# Substitutions in a minibinder against UreF

The target is urease accessory protein UreF from Delftia acidovorans.

Target sequence: MADLSIQGLCALLHLASPQLPVGGFSYSQGLEAAIEHGLVTDAGTARTWIADALAHGFARCEAPLWLLLRRAWSAGDEGAVHEWNQWFIASRDSREARAETLQMGWSLHSLLRSVPWGGEAFAPRIAQLGALVEGAGLAYPTAFACACAAVDADEDHALLAYGFAWLENQVAAAIKAVPLGQVAGQSLLLALHPLLEQAVCEARRRASEAPPRLDTMLPQWSVLQARHEHQYSRLFRS

Starting binder sequence: MSKYKFIIVQILSYLDDTDIHYDILKEILEALYKKIDDFDDEEEVEEALIKLISLIARIEAKR

Structure prediction before any mutation:
Amino acid sequence: MADLSIQGLCALLHLASPQLPVGGFSYSQGLEAAIEHGLVTDAGTARTWIADALAHGFARCEAPLWLLLRRAWSAGDEGAVHEWNQWFIASRDSREARAETLQMGWSLHSLLRSVPWGGEAFAPRIAQLGALVEGAGLAYPTAFACACAAVDADEDHALLAYGFAWLENQVAAAIKAVPLGQVAGQSLLLALHPLLEQAVCEARRRASEAPPRLDTMLPQWSVLQARHEHQYSRLFRS
Amino acid sequence: MSKYKFIIVQILSYLDDTDIHYDILKEILEALYKKIDDFDDEEEVEEALIKLISLIARIEAKR
């Protein structure tokens, strides 16, 4: 296990804080629909759902993608950052999911610029994030991985911080929407810690394959989403 | 089978946001979700989901 400095830990805790003004992961990885359809009704079914979303939706796509971004930022590879940022935005299954990651990315960039994050030495990275915002858009994992490039922490600890923020938001949503009691929610979050560690390990394996192995939804699902957006755009174009 | 449970819920979320009445399909997807761990053939489950996705696409193309 790589050493983690006190300063590095503080920075990661800061970025993972639920008080960070980025809106959180409120868009559905399916939890709201699962509750509405009676598939998630209590702490046990909530645990199963969040564990499945973590193991599949996070560990096999978003998390390894995050590592590719983190490595690209560390290497100063602007082309790879742009490519993976665009890949992530395109991989979102719905307009709502794309809008949320873009909104969170915008919000995080605004915060990093304003505090400012990483001092004067990090200003070029903040400017690069701004260029993505002004161009095709900035995804939240892209911005988060960039902020971590200024942090004295290895990619495993930084990915863990990213994943914990995701997990905490899923549990917070379950507390409100199922609903769960606060203690039941905290017990749920605690029970999921080992699965988050497993997700980090899985993400490292996938990001290190040649080519990297990112599992998306079924191709047929992606085609349906693209057709829906095309038809809607034509119908309501102005 | 966790992949397919995740996909089923994504489909349900999509169907909830349309003005087409997919009530029967939603009930089928709910039942599939609840029983999916009873299946031992992932290819059969995946083929069924692909067919359902294709059906949705055809219905929406006729609007």
């Amino acid at each position: 296990m790589a050493d983690l400095s006190i300063q590095g830990l503080c920075a990661l805790l800061h970025l993972a804080s639920p008080q960070l003004p980025v809106g959180g992961f409120s868009y559905s990885q399916g939890l709201e629909a699962a509750i509405e359809h009676g598939l998630v009704t209590d702490a046990g079914t909530a645990r199963t759902w969040i564990a499945d979303a973590l193991a599949h939706g996070f560990a096999r796509c978003e998390a390894p993608l995050w590592l590719l971004l983190r490595r690209a930022w560390s290497a100063g590879d602007e082309g790879a950052v742009h490519e993976w940022n665009q890949w992530f935005i395109a991989s979102r299954d719905s307009r709502e999911a794309r809008a949320e990651t873009l909104q969170m990315g915008w919000s995080l960039h605004s915060l990093l610029r304003s505090v400012p994050w990483g001092g004067e030495a990090f200003a070029p990275r903040i400017a690069q994030l701004g260029a993505l915002v002004e161009g095709a858009g900035l995804a939240y994992p892209t911005a988060f991985a960039c902020a971590c490039a200024a942090v004295d922490a290895d990619e495993d600890h930084a990915l863990l911080a990213y994943g914990f923020a995701w997990l905490e938001n899923q549990v917070a949503a379950a507390i409100k929407a199922v609903p769960l009691g606060q203690v039941a929610g905290q017990s749920l979050l605690l029970a999921l810690h080992p699965l988050l560690e497993q997700a980090v390990c899985e993400a490292r394996r996938r990001a290190s394959e040649a080519p990297p192995r990112l599992d998306t939804m079924l191709p047929q699902w992606s085609v349906l989403q693209a057709r829906h957006e095309h038809q809607y755009s034509r119908l309501f174009r102005s | 089978m966790s992949k397919y449970k995740f996909i089923i819920v994504q489909i349900l979320s999509y169907l909830d946001d349309t003005d087409i009445h997919y009530d029967i399909l939603k009930e089928i997807l709910e039942a599939l979700y609840k029983k999916i761990d009873d299946f031992d053939d992932e290819e059969e489950v995946e083929e069924a989901l692909i067919k359902l996705i294709s059906l949705i696409a055809r219905i929406e193309a006729k609007r």

Every structure and outcome here is a computer prediction, with nothing measured in a lab.

## Step 1

Q: In the computational model, does the binder variant p.Glu30Asn + p.Glu60Thr tighten or loosen the complex with the target?

A: It loosens the modelled complex, so the starting design stays. On binder helix 2, Glu30 hydrogen-bonds to target His37 and rests against both His37 and Leu39. Asparagine makes only a hydrogen bond to the His37 backbone. Binder position 60, on helix 3, grazes target His228 before and after. Elsewhere, binder Lys5 loses its salt bridge to target Asp52, and binder Tyr14 its hydrogen bond to target His228. These losses may contribute, but neither substitution can be blamed alone.

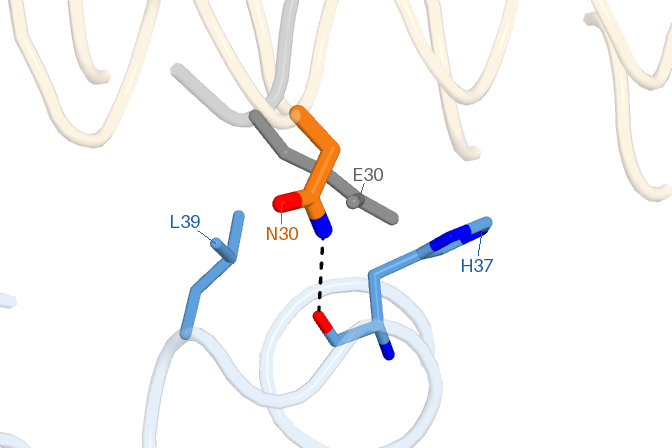
Binder p.Glu30Asn, with the old side chain in gray, the new one in orange, and target His37 and Leu39 in blue. In every panel, a dashed line is a polar contact in that particular model; the text follows the consensus of the predictions, so the two can differ.

## Step 2

Q: If p.Ile11Thr is made, does predicted binding suffer?

A: No, predicted binding improves slightly, and the substitution is kept. Ile11, on binder helix 1, lies against target Trp221, whereas the smaller, more polar threonine has no lasting partner. The binder shifts, its Lys5 loses the salt bridge to target Asp52, and its Gln10 lets go of target Gln29 and Met217. These lost contacts do not explain the gain.

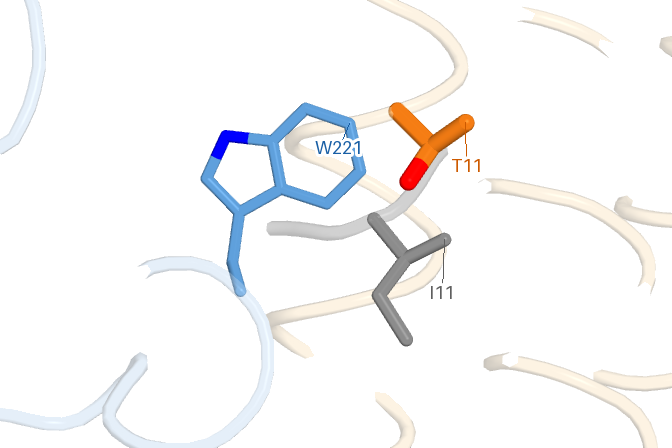
Binder p.Ile11Thr, shown with target Trp221.

## Step 3

Q: What is the net effect on modelled binding when the best design so far receives p.Glu46Thr + p.Ile53Leu?

A: A net loss is predicted, and the pair is dropped. Both positions lie on binder helix 3. Glu46 has no consistent contact, while threonine there meets target Val223. Leucine at 53 trades isoleucine's contact with target Trp221 for Tyr232 and Phe236 as the binder repositions. New contacts evidently need not mean a better fit, and the two substitutions' effects cannot be separated.

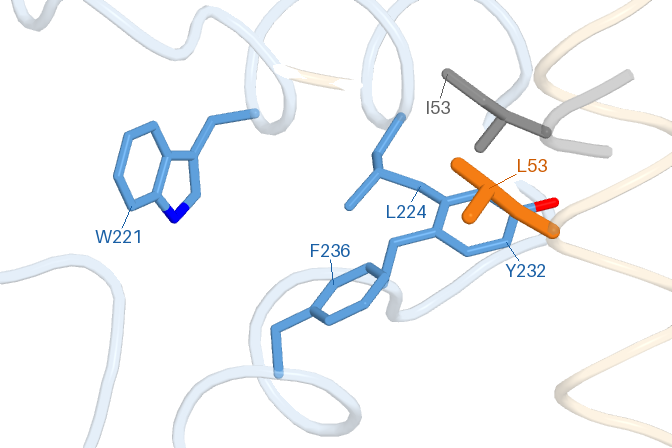
Binder p.Ile53Leu, shown with target Trp221, Leu224, Tyr232 and Phe236.

## Step 4

Q: Should I expect p.Val9Leu + p.Ala57Tyr to leave binding intact, or change it?

A: Expect a large change for the worse; neither substitution is kept. Val9, on binder helix 1, nestles among target Gly30, Ala33, Ala34 and Trp49, while binder Ala57, on helix 3, has no regular contact. The variant cannot be placed reliably on the target, so its contacts are unknown. Leucine, which branches farther from the backbone than valine, may fit this snug site poorly, but the bulky tyrosine could also be responsible.

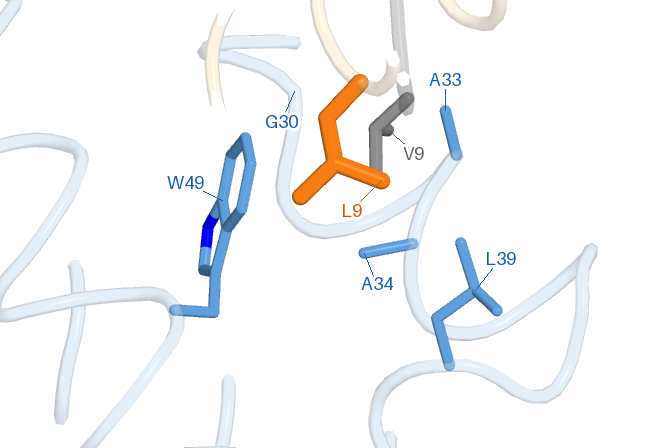
Binder p.Val9Leu, shown with target Gly30, Ala33, Ala34, Leu39 and Trp49.

## Step 5

Q: In which direction does p.Val9Ile + p.Leu55Glu push predicted binding?

A: Upward in the model, and both substitutions carry forward. Binder Ile9 retains valine's contacts with target Gly30, Ala34 and Trp49, and exchanges Ala33 for Leu39. Isoleucine keeps valine's branch beside the backbone and adds one carbon, which plausibly fills this hydrophobic site better. Binder Gln10 also regains target Met217. Position 55, on binder helix 3, has no persistent target contact as either residue, though an indirect contribution remains possible.

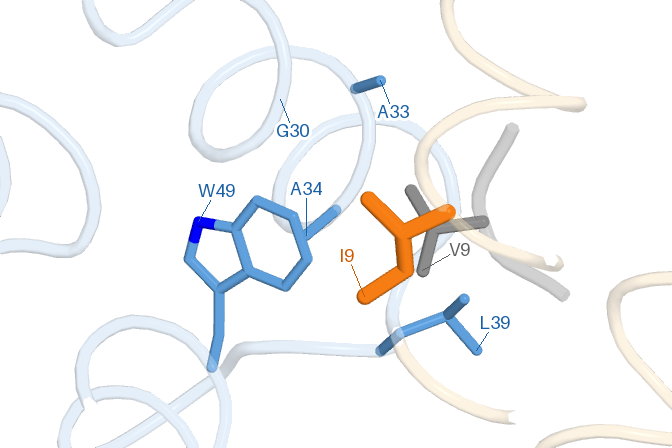
Binder p.Val9Ile, shown with target Gly30, Ala33, Ala34, Leu39 and Trp49.

## Step 6

Q: Does p.Lys3Tyr + p.Glu30Val damage computed binding?

A: It doesn't; computed binding improves slightly, giving a new best design so far. On binder helix 1, Tyr3 leans on target His56 as lysine did, and an aromatic ring may suit that histidine better. Binder Val30 stays against target His37 but gives up glutamate's hydrogen bond, so that bond appears dispensable here. Binder Gln10 loses touch with target Met217. The small gain belongs to the pair.

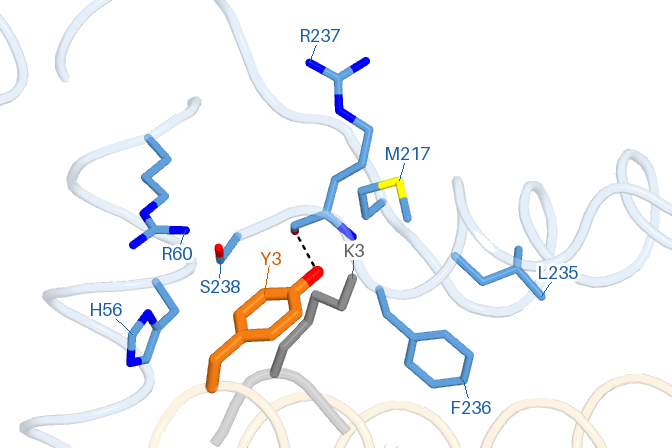
Binder p.Lys3Tyr, shown with target residues including His56, Arg60 and Met217.

## Step 7

Q: Does p.Ile53Met tighten or loosen the modelled complex?

A: Neither; predicted binding is about the same, and Ile53 stays. In the best design so far, this binder residue has no stable contact. With the binder shifted, the longer, flexible methionine reaches target Gln220, Trp221 and Leu224, and its backbone hydrogen-bonds to Trp221. Those additions bring no clear benefit.

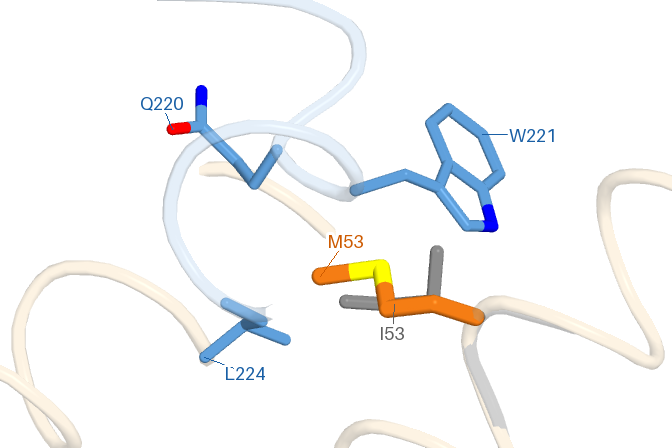
Binder p.Ile53Met with target Gln220, Trp221 and Leu224, the old binder superimposed on the new pose.

## Step 8

Q: If p.Ile9Tyr is made, does predicted binding suffer?

A: Yes, predicted binding suffers greatly, so Ile9 remains. The binder's isoleucine fits against target Gly30, Ala34 and Trp49, but with tyrosine no trustworthy bound arrangement emerges. Because this substitution comes alone, the loss traces to position 9. A large ring with a polar hydroxyl probably cannot fit where the binder approaches the target helix so closely.

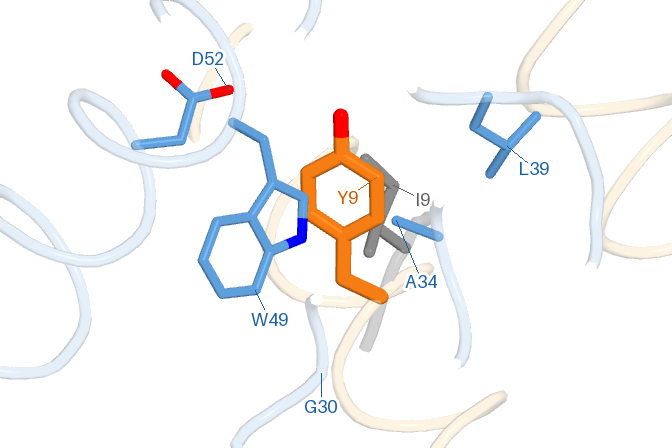
Binder p.Ile9Tyr, shown with target Gly30, Ala34, Leu39, Trp49 and Asp52.

## Step 9

Q: What is the net effect on modelled binding of adding p.Asp16Arg + p.Tyr33Val to the best design so far?

A: A large net loss is predicted, and both are discarded. Asp16, on binder helix 1, touches and hydrogen-bonds to target His37, while Tyr33, on binder helix 2, covers target Leu39. The variant's placement is too uncertain to show new contacts. A long, positive arginine may disrupt the histidine bond, and valine may be too short to cover the leucine. Either or both could matter.

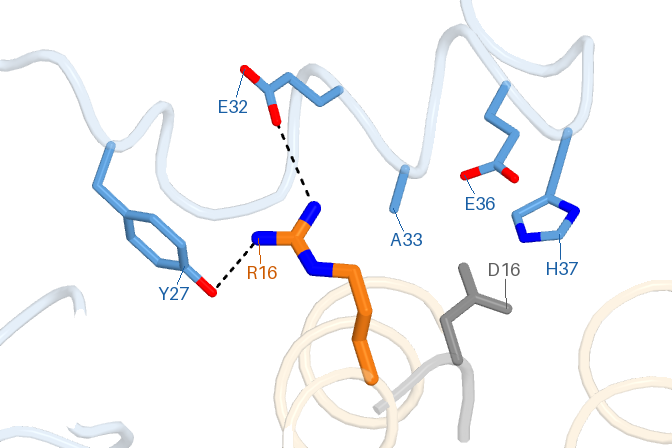
Binder p.Asp16Arg, shown with target Tyr27, Glu32, Ala33, Glu36 and His37.

## Step 10

Q: Should I expect p.Tyr33Ser + p.Ile56Trp to preserve binding, or change it?

A: Expect it to become much worse; the pair is not kept. Binder Ser33 still touches target Leu39, though serine offers far less nonpolar surface than tyrosine. On binder helix 3, Ile56 contacts target Val223, whereas tryptophan meets target His228, Gln231, Tyr232 and Leu235 in a shifted complex. This step and the previous one both remove binder Tyr33, which suggests that its ring matters, although neither isolates it.

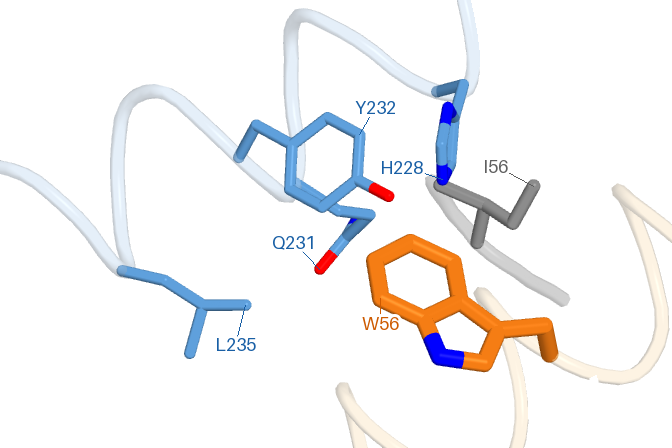
Binder p.Ile56Trp with target His228, Gln231, Tyr232 and Leu235, the old binder superimposed on the new pose.

## Step 11

Q: In which direction does p.Leu49Ile push predicted binding?

A: Nowhere much; the prediction stays about level, and Leu49 is retained. This residue on binder helix 3 makes no sustained contact, and isoleucine only brushes target Leu224. The binder moves and its Tyr3 gains a hydrogen bond to target Gln220, without clear benefit. A conservative swap at the interface's edge plausibly matters little.

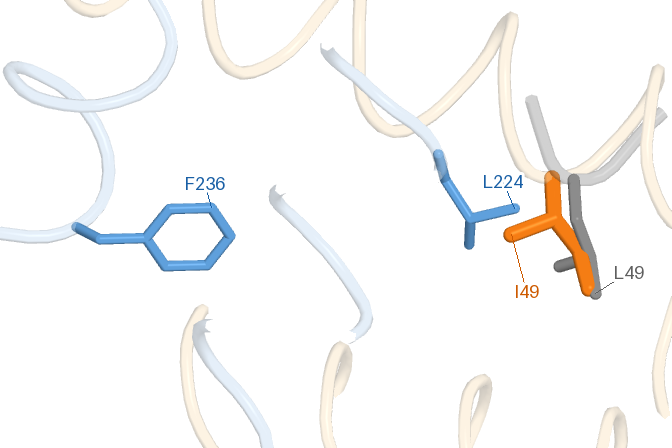
Binder p.Leu49Ile, shown with target Leu224 and Phe236.

## Step 12

Q: Does p.Ile50Arg damage computed binding?

A: It doesn't; computed binding is roughly stable, but the substitution is not adopted. Neither isoleucine nor arginine at this position on binder helix 3 holds a target contact, although the binder settles differently. The lack of a partner may be why a change from hydrophobic to charged is tolerated.

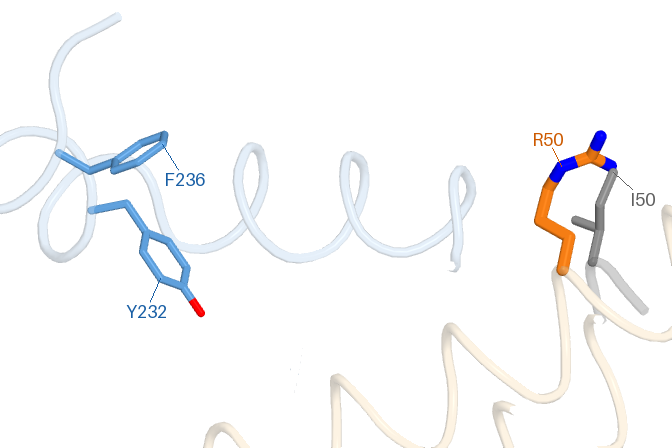
Binder p.Ile50Arg, shown with target Tyr232 and Phe236.

## Step 13

Q: In the model, does p.Glu46Tyr tighten or loosen the complex?

A: Neither; modelled binding is about unchanged, and Glu46 stays. The binder's glutamate has no dependable contact in this comparison, while tyrosine lies against target Val223 and Arg227. The binder shifts, and its Tyr4 gains a hydrogen bond to target Arg227. Again, extra contact from helix 3 yields no evident advantage.

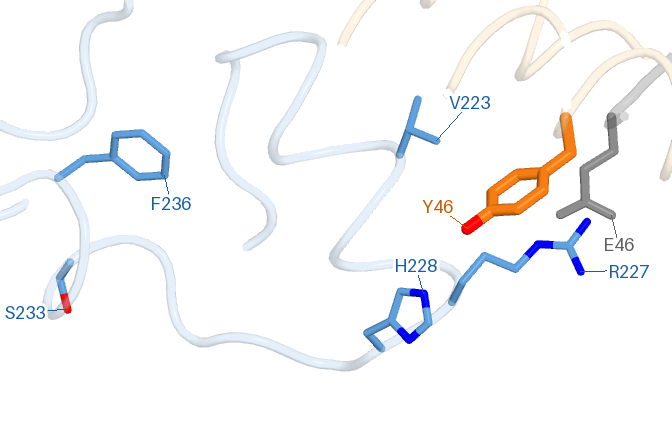
Binder p.Glu46Tyr, shown with target Val223, Arg227, His228, Ser233 and Phe236.

## Step 14

Q: If p.Lys5Arg + p.Gln10Met is made, does predicted binding suffer?

A: No, predicted binding improves, and both helix 1 substitutions are kept. Binder Lys5 only skims target Asp52, whereas arginine forms a salt bridge with it and also contacts target Thr48. Binder Gln10 sits against target Pro219, while methionine, in the shifted complex, meets target Trp49 and Met217. Better charge pairing and a nonpolar side chain on a hydrophobic patch are both plausible causes, and their shares are unknown.

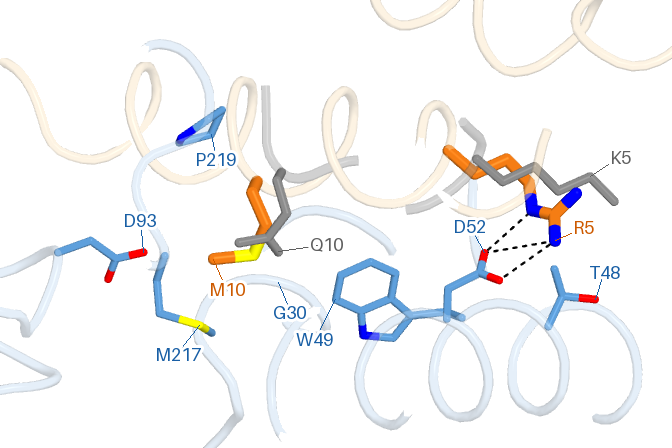
Binder p.Lys5Arg + p.Gln10Met, shown with target residues including Thr48, Trp49, Asp52, Met217 and Pro219.

## What the predictions favor

The best design overall comes from step 14 and is predicted to bind far better than the start. It carries p.Lys3Tyr + p.Lys5Arg + p.Val9Ile + p.Gln10Met + p.Ile11Thr + p.Glu30Val + p.Leu55Glu.

Final binder sequence: MSYYRFIIIMTLSYLDDTDIHYDILKEILVALYKKIDDFDDEEEVEEALIKLISEIARIEAKR

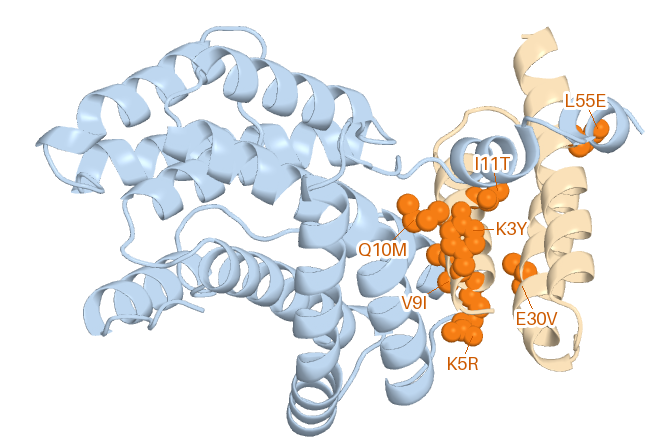
The final complex, with the target in pale blue, the binder in pale orange, and side chains that differ from the start as orange spheres.

The confidently predicted final interface rests mainly on binder helix 1. At its center, the predictions favor a compact, beta-branched hydrophobic residue, Ile9, against target Gly30, Ala34, Leu39 and Trp49. Nonpolar binder Met10 and the never-substituted Phe6 both cover target Trp49 and Met217. Around them, the favored design offers a positive Arg5 to target Asp52, an aromatic Tyr3 to target His56, and a hydrogen-bonding Asp16 to target His37. From helix 2, it sets nonpolar Val30 against target His37 and aromatic Tyr33 against target Leu39. Most of these preferences come from paired substitutions and remain tentative.

The predictions argue most directly against tyrosine at binder position 9. Leucine there, arginine at 16, small residues at 33, and bulky aromatics at 56 or 57 also warrant caution, since each belongs to a pair with a large predicted loss. Adding contacts from helix 3 brings no predicted gain in these steps. The predictions instead favor a close hydrophobic fit around target Trp49, bordered by polar partners for target Asp52 and His37.